Tuning a minibinder against an Fe2+/Zn2+ uptake regulation protein

The target was an Fe2+/Zn2+ uptake regulation protein from Bacillota. Its site combined an arginine-rich helical surface with neighboring strands and loops.

Target sequence: MNLQRAVQRLRERGLKVTPQRMEILKAVMRAGRPVTAREVTDAVRARHPRVSVDTVYRNLTVLTRCGLISPVNLQGRDGTRFEYQGDDRHHHHFVCVACGRSFCVEWCPTATLQAVPSQDPGFRVLGHAFEVYGYCSRCQKAG

Starting minibinder, 88 residues: VSLLEVFEIMLSLLESARNGRPDEDEFEAIVDALDDIDDDEFDEEFREFLRAWYEFFYNPFYGGYHYDRDELEELLREIRRLIRRARR

Predicted structure:
């Protein structure tokens, strides 16, 4: 856990470091997979029993803006999920459209994707997401 | 920034979603304003509106986002009602 870097990142952006916000971040980090706001709320209620879902969404939004977590959109699944990114700003996944399992891509093709389109050489790149959709081997075997 | 001012920006953002693409800067400004307000002041009606509002903007197809028209119109009705309450 690199919570000290998380505190530093929040302070660098002028954002508050609160016990509740840190518990929300810890819940996302401990999950080790993309999690919904509802799943985060349930996890945080162990220490903050009265936390509301709107408060969790607000904190997840702040943590997303400072780059500590990232939203993950799973095609064919309901609800946005969030995952811990640390210093990694890339959203690269293989996604099973049947069961929603996702697998992180460990490499990033940013060297090839930092080029601008030849049709508009003035294009300013703000970021990218690379996702591959298919069926995992488990779902293929089940039928 | 007062809750009424936040409500008015929320209305503007929802109207832009109806007419096209919502302004990400407005969304972020709303969240920043809410982060600075003592949330003990939020009643249950506003908290339920906020949950639905966040879920609307965090649709799982964000990036190719699809706005459910019925849900958008319901949120518009609710924020207009909250504004009317706050002005009285």

The structures and binding outcomes here all came from computation, not measurement. On the binder's second helix, E28 and D32 paired with target R65, and D35 with target R21 and R58. On its third helix, Y54 and Y58 lay against target Y57. Each mutant was built on, and compared with, the best design so far.

D32N/L34F/E55L was predicted to bind far more weakly. No reliable binding mode emerged. Binder D32 lost the charge that paired with target R65, a plausible cost, although extra bulk near target R58 or the leucine beside target Y57 could also have mattered.

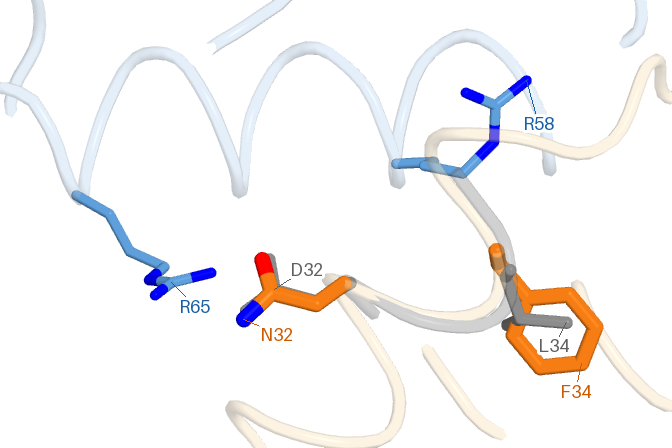
D32N/L34F overlaid on the earlier pose near target R58 and R65, with old side chains gray, new ones orange and target residues blue. Only one of the repeated predictions is pictured each time, with dashes for its possible hydrogen bonds; only those that persist from model to model count as bonds in the text.

With E28Y/F42K/N59Q, predicted affinity increased. The binder shifted, and its Y28 rested against target T61 and R65 in place of the old salt bridge. Binder K42 formed a salt bridge to target D54, which phenylalanine had only grazed, though it also approached the positive target R58. Binder Q59 hydrogen bonded to the backbone of target L74. Any of these could have helped, and all were carried forward.

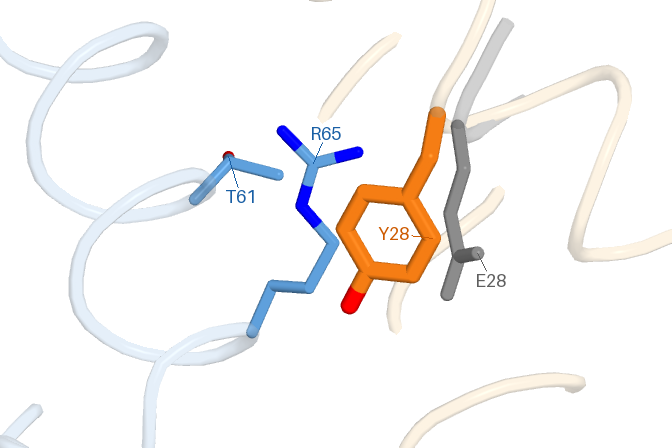
E28Y beside target T61 and R65.

Y28E/D35Q was predicted to destabilize the complex severely, leaving the binder's placement uncertain. Glutamate had been tolerated at binder position 28 originally, so the likelier cause was removing the charge that faced target R21 and R58.

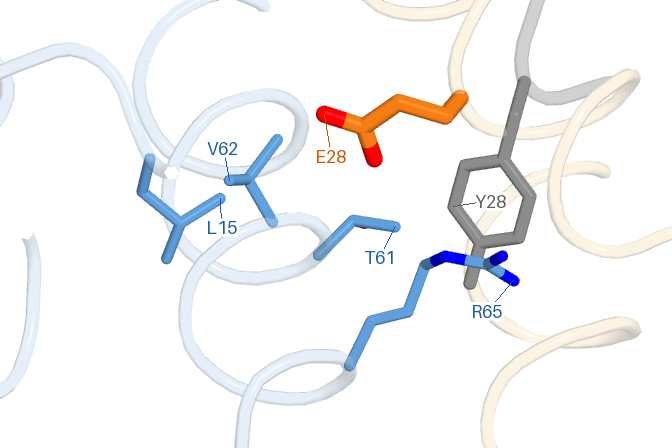
Y28E near target T61, V62 and R65.

D35Y/Y65L underperformed badly in silico and found no convincing pose. A bulky, neutral tyrosine probably could not replace an acid between target R21 and R58. The binder's Y65, which had leaned on target Q75, was lost too.

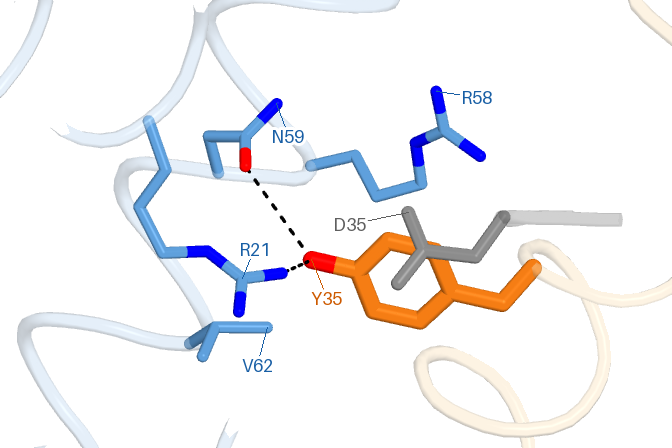
D35Y with target R21, R58 and V62.

Predicted affinity decreased sharply for L34M/D35N/G63A, which could not be placed reliably. Binder L34 and G63 had only brushed the target. Asparagine is about the size of aspartate but neutral, again suggesting that target R21 and R58 needed a charged partner.

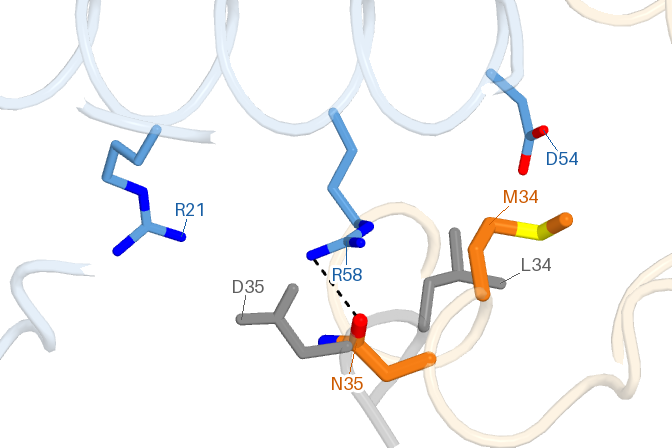
D35N/L34M near target R21, D54 and R58.

D35N/R51Q/E55Q was also predicted to bind much more weakly, with no dependable pose. Besides neutralizing binder D35, it altered binder R51, which had lain against target Y57, and binder E55, which had hydrogen bonded to target Y57 and T80. Their effects could not be separated.

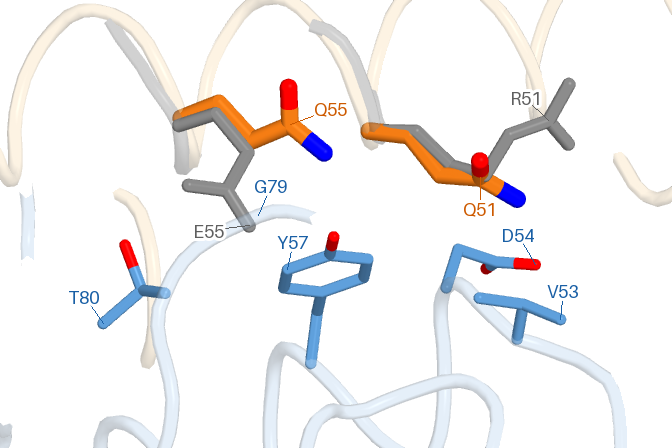
E55Q/R51Q superimposed on the earlier pose near target V53, Y57 and T80.

The modelled interface deteriorated greatly with D32N/L34V/Q59F, and the docking became uncertain. The binder again gave up its charge opposite target R65, a reasonable suspect. It also swapped a leucine near target R58 for valine, which favors helices less, and lost the amide that had bonded to target L74.

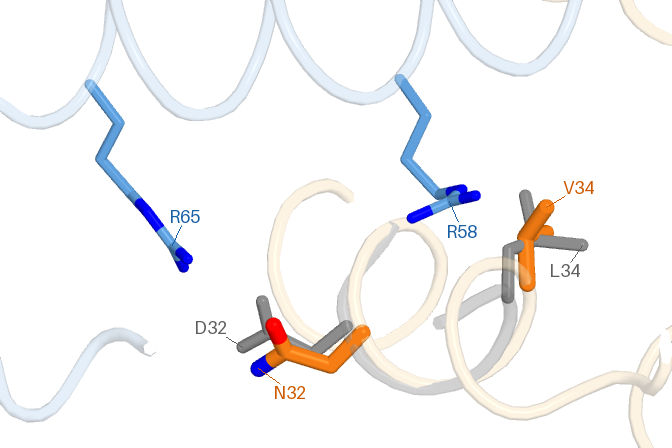
D32N/L34V overlaid on the earlier pose beside target R58 and R65.

R47L/R51Q/G63F left predicted affinity about the same. Binder L47 lost arginine's salt bridge to target D54 and hydrogen bond to target S52, while binder Q51 still touched target Y57. Binder F63 spread over target P71, V72, N73 and T80, where glycine had offered no side chain. Gains and losses may have cancelled, and the changes were not kept.

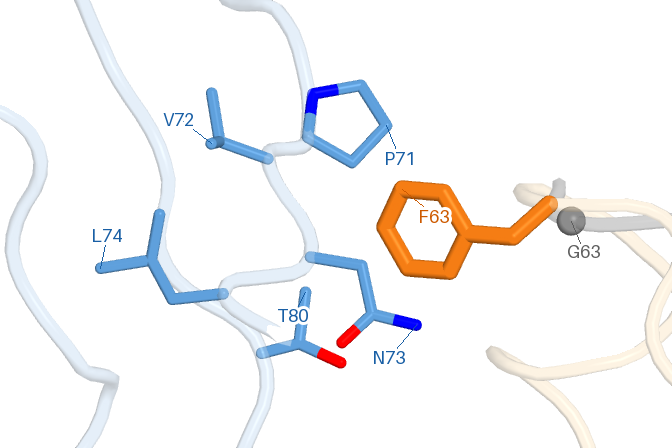
G63F with target P71, V72, N73 and T80.

R47S/Y62K underperformed by a wide margin in silico. Binder S47 managed only a hydrogen bond to target D54. Binder Y62 had covered target T64, P71 and L74, whereas lysine reached just the proline. Since the previous mutant had tolerated losing binder R47, the missing ring seemed the likelier cause.

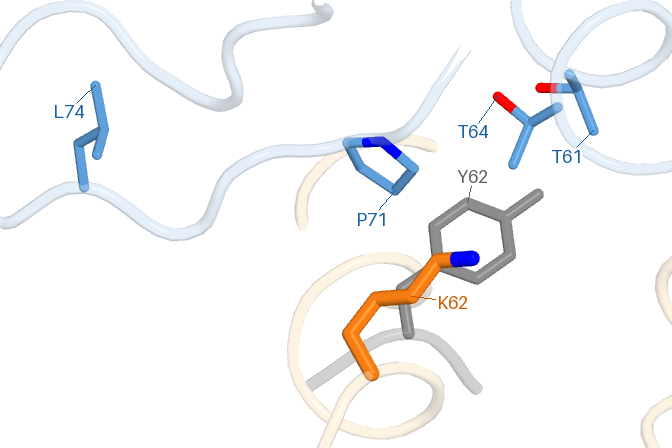
Y62K near target T64, P71 and L74.

L34F/E55D/Q59R was predicted to destabilize the complex strongly, and no clear binding mode remained. Aspartate kept the charge at binder position 55 but may have been too short to reach target Y57 and T80. The larger side chains near target R58 and L74 were alternative explanations.

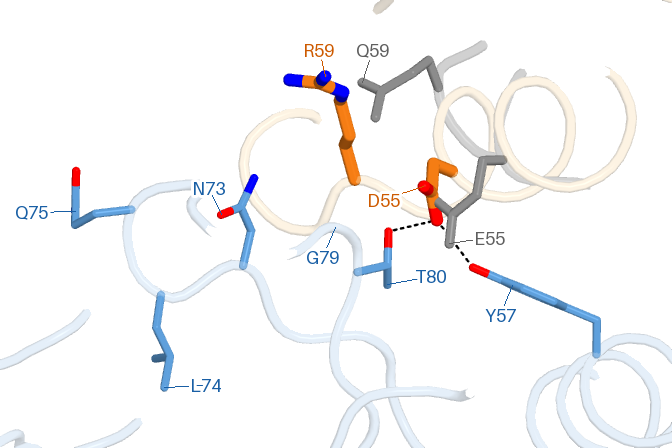
E55D/Q59R with target Y57, L74 and T80.

For F27T/Y54R/Y58L, predicted affinity decreased steeply and the placement was unreliable. The binder's rings had covered target T61, Y57 and F82, among others, so much of that packing was probably lost. Binder R54 also brought positive charge to a position facing target R58.

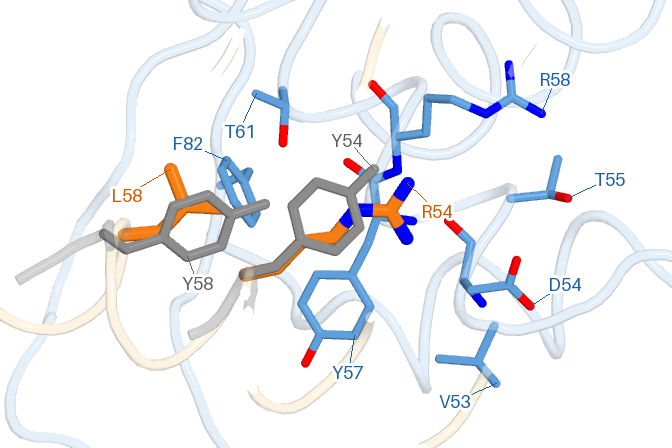
Y58L/Y54R set onto the earlier pose near target Y57, R58, T61 and F82.

D32Q/Y54H/E55L was predicted to bind far more weakly, without settling into a credible pose. It removed the acid facing target R65, shrank the ring against target Y57 and R58, and left a side chain unable to hydrogen bond to target T80. Each loss could have contributed.

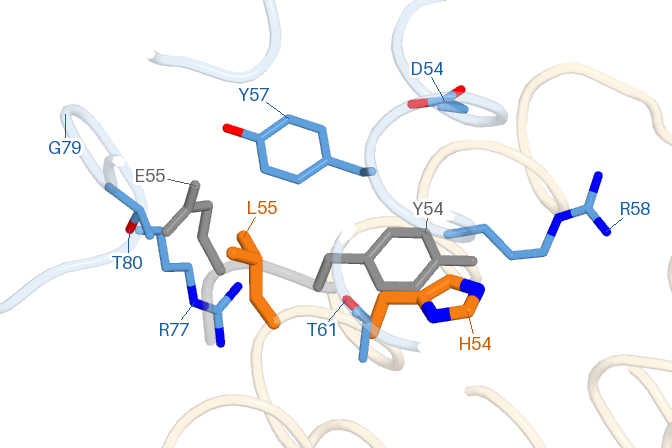
E55L/Y54H beside target Y57, R58 and T80.

With V31Y/D35Y, the modelled interface deteriorated drastically and no trustworthy arrangement appeared. The acid facing target R21 and R58 was gone again, and tyrosine may have been too large where binder V31 had fitted against target T61.

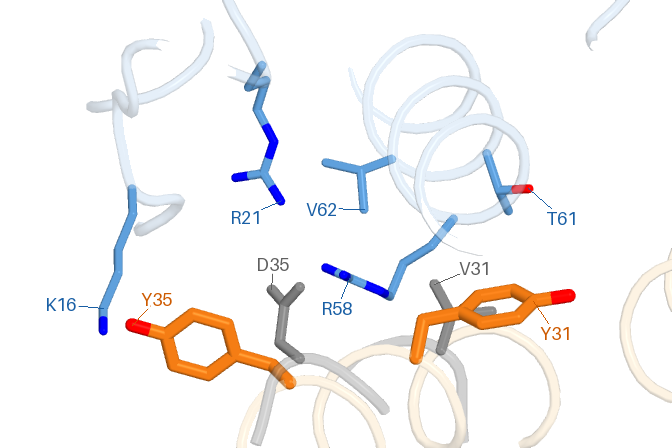
D35Y/V31Y overlaid on the earlier pose near target R21, R58 and T61.

D35E/G63L was predicted to bind more tightly. Unlike the neutral replacements, binder E35 preserved the salt bridges to target R21 and R58. Binder L63 settled against target N73, and binder Y65 gained a hydrogen bond to that residue, although the bond to target L74 disappeared. The new packing plausibly helped, but neither change was tested alone. Both joined the best design so far.

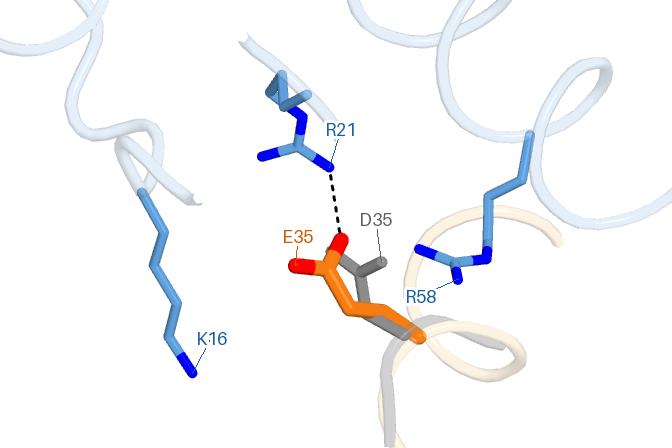
D35E with target K16, R21 and R58.

D23T/R51Y/Y62R underperformed in silico. Binder Y51 added a hydrogen bond to target R38, but binder R62 touched only target T80, where tyrosine had covered target T64, P71 and F82. Binder Y65 also let go of target N73. These losses apparently outweighed the gain, while binder position 23 made no lasting contact either way.

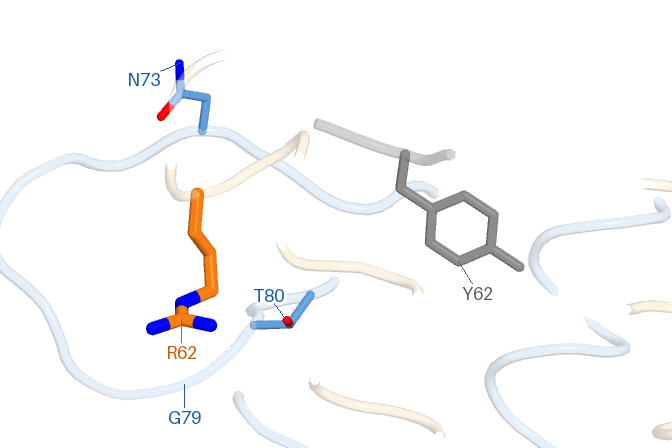
Y62R near target N73, G79 and T80, with the old binder overlaid on the new pose.

Y58T/Y62R was predicted to destabilize the complex greatly. Binder Y58 had nestled against target Y57, T80 and F82 and hydrogen bonded to target T61, but threonine merely skimmed them. Binder R62 found no stable partner and the binder shifted, suggesting that the two rings together anchored this end.

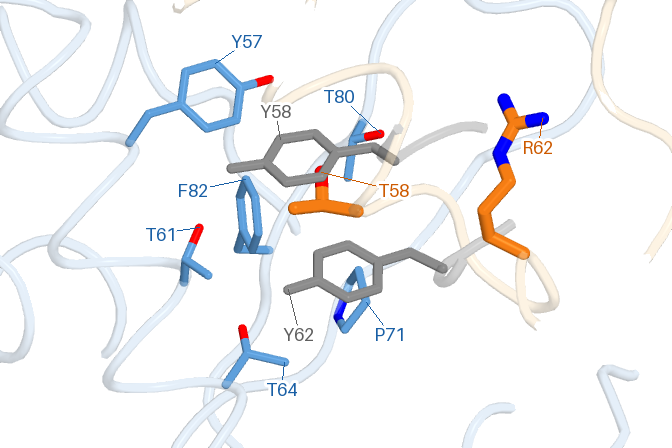
Y58T/Y62R with target Y57, T61, P71 and F82.

Predicted affinity decreased with R51Y/Y58T/Y67I. Binder Y51 again reached target R38, binder T58 rested only on target P71, and binder position 67 had no persistent contact before or after. Losing the ring at binder position 58 probably hurt, while retaining binder Y62 may have limited the damage.

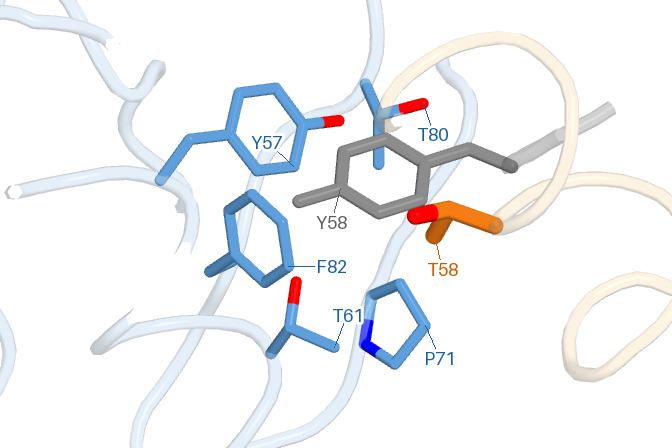
Y58T among target Y57, T61, P71, T80 and F82.

Y28P/E55Y/L63G underperformed heavily in silico, with no well-defined pose. Proline removed the ring against target T61 and R65 and may have distorted the binder's second helix. The mutant also gave up the glutamate bonded to target Y57 and T80 and the leucine against target N73.

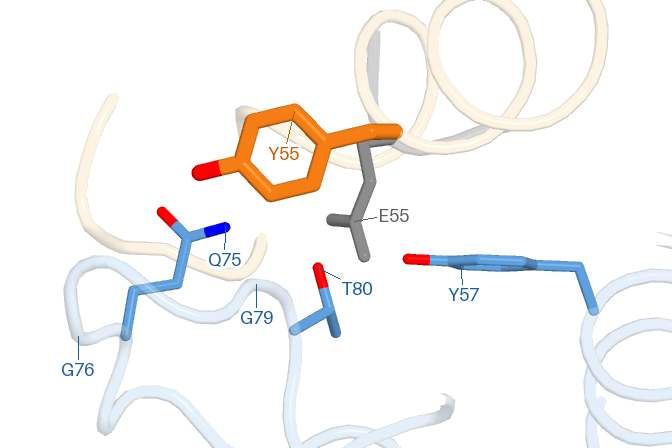
E55Y superimposed on the earlier pose near target Y57, G79 and T80.

R47H/P60V was predicted to bind more weakly. Binder H47 hardly reached target S52 and D54, which arginine had engaged, and binder E35 lost its salt bridges. Those losses probably mattered. Binder position 60 had no consistent partner, so contacts could not explain any effect there.

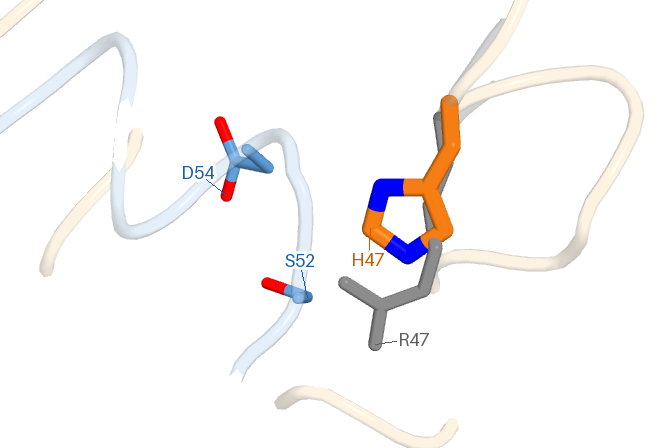
R47H beside target S52 and D54.

The best design overall carried E28Y/D35E/F42K/N59Q/G63L and was predicted to bind far more tightly than the start.

Final sequence: VSLLEVFEIMLSLLESARNGRPDEDEFYAIVDALEDIDDDEKDEEFREFLRAWYEFFYQPFYLGYHYDRDELEELLREIRRLIRRARR

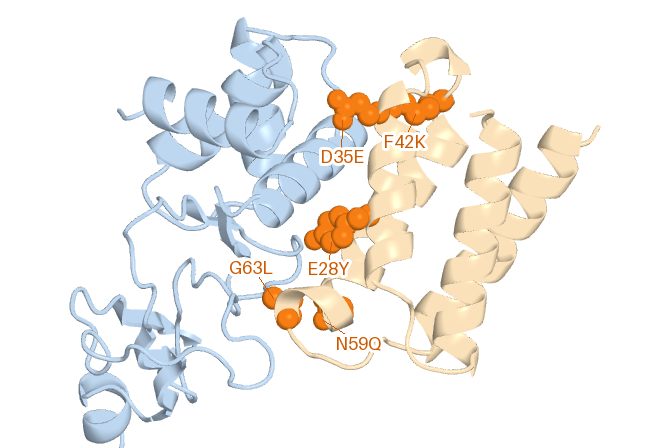
The final complex, with the target pale blue, the binder pale orange and the side chains that differ from the start as orange spheres.

The predictions favored a binder with acids opposite the target's arginines: D32 facing target R65, and glutamate or aspartate at position 35 facing target R21 and R58. They also favored aromatic coverage, with binder F27 and Y28 around target T61, binder Y54 and Y58 on target Y57, and binder Y62 over target P71 and F82. Binder E55 supplied hydrogen bonds to target Y57 and T80, binder K42 and R47 offered positive charge to target D54, and binder L63 added packing against target N73.

Because changes always came in groups, these preferences remained inferences. Still, predicted binding weakened in every mutant that neutralized binder position 32 or 35, replaced binder E55, or took the tyrosine from binder position 54, 58 or 62, making those the clearest changes to avoid.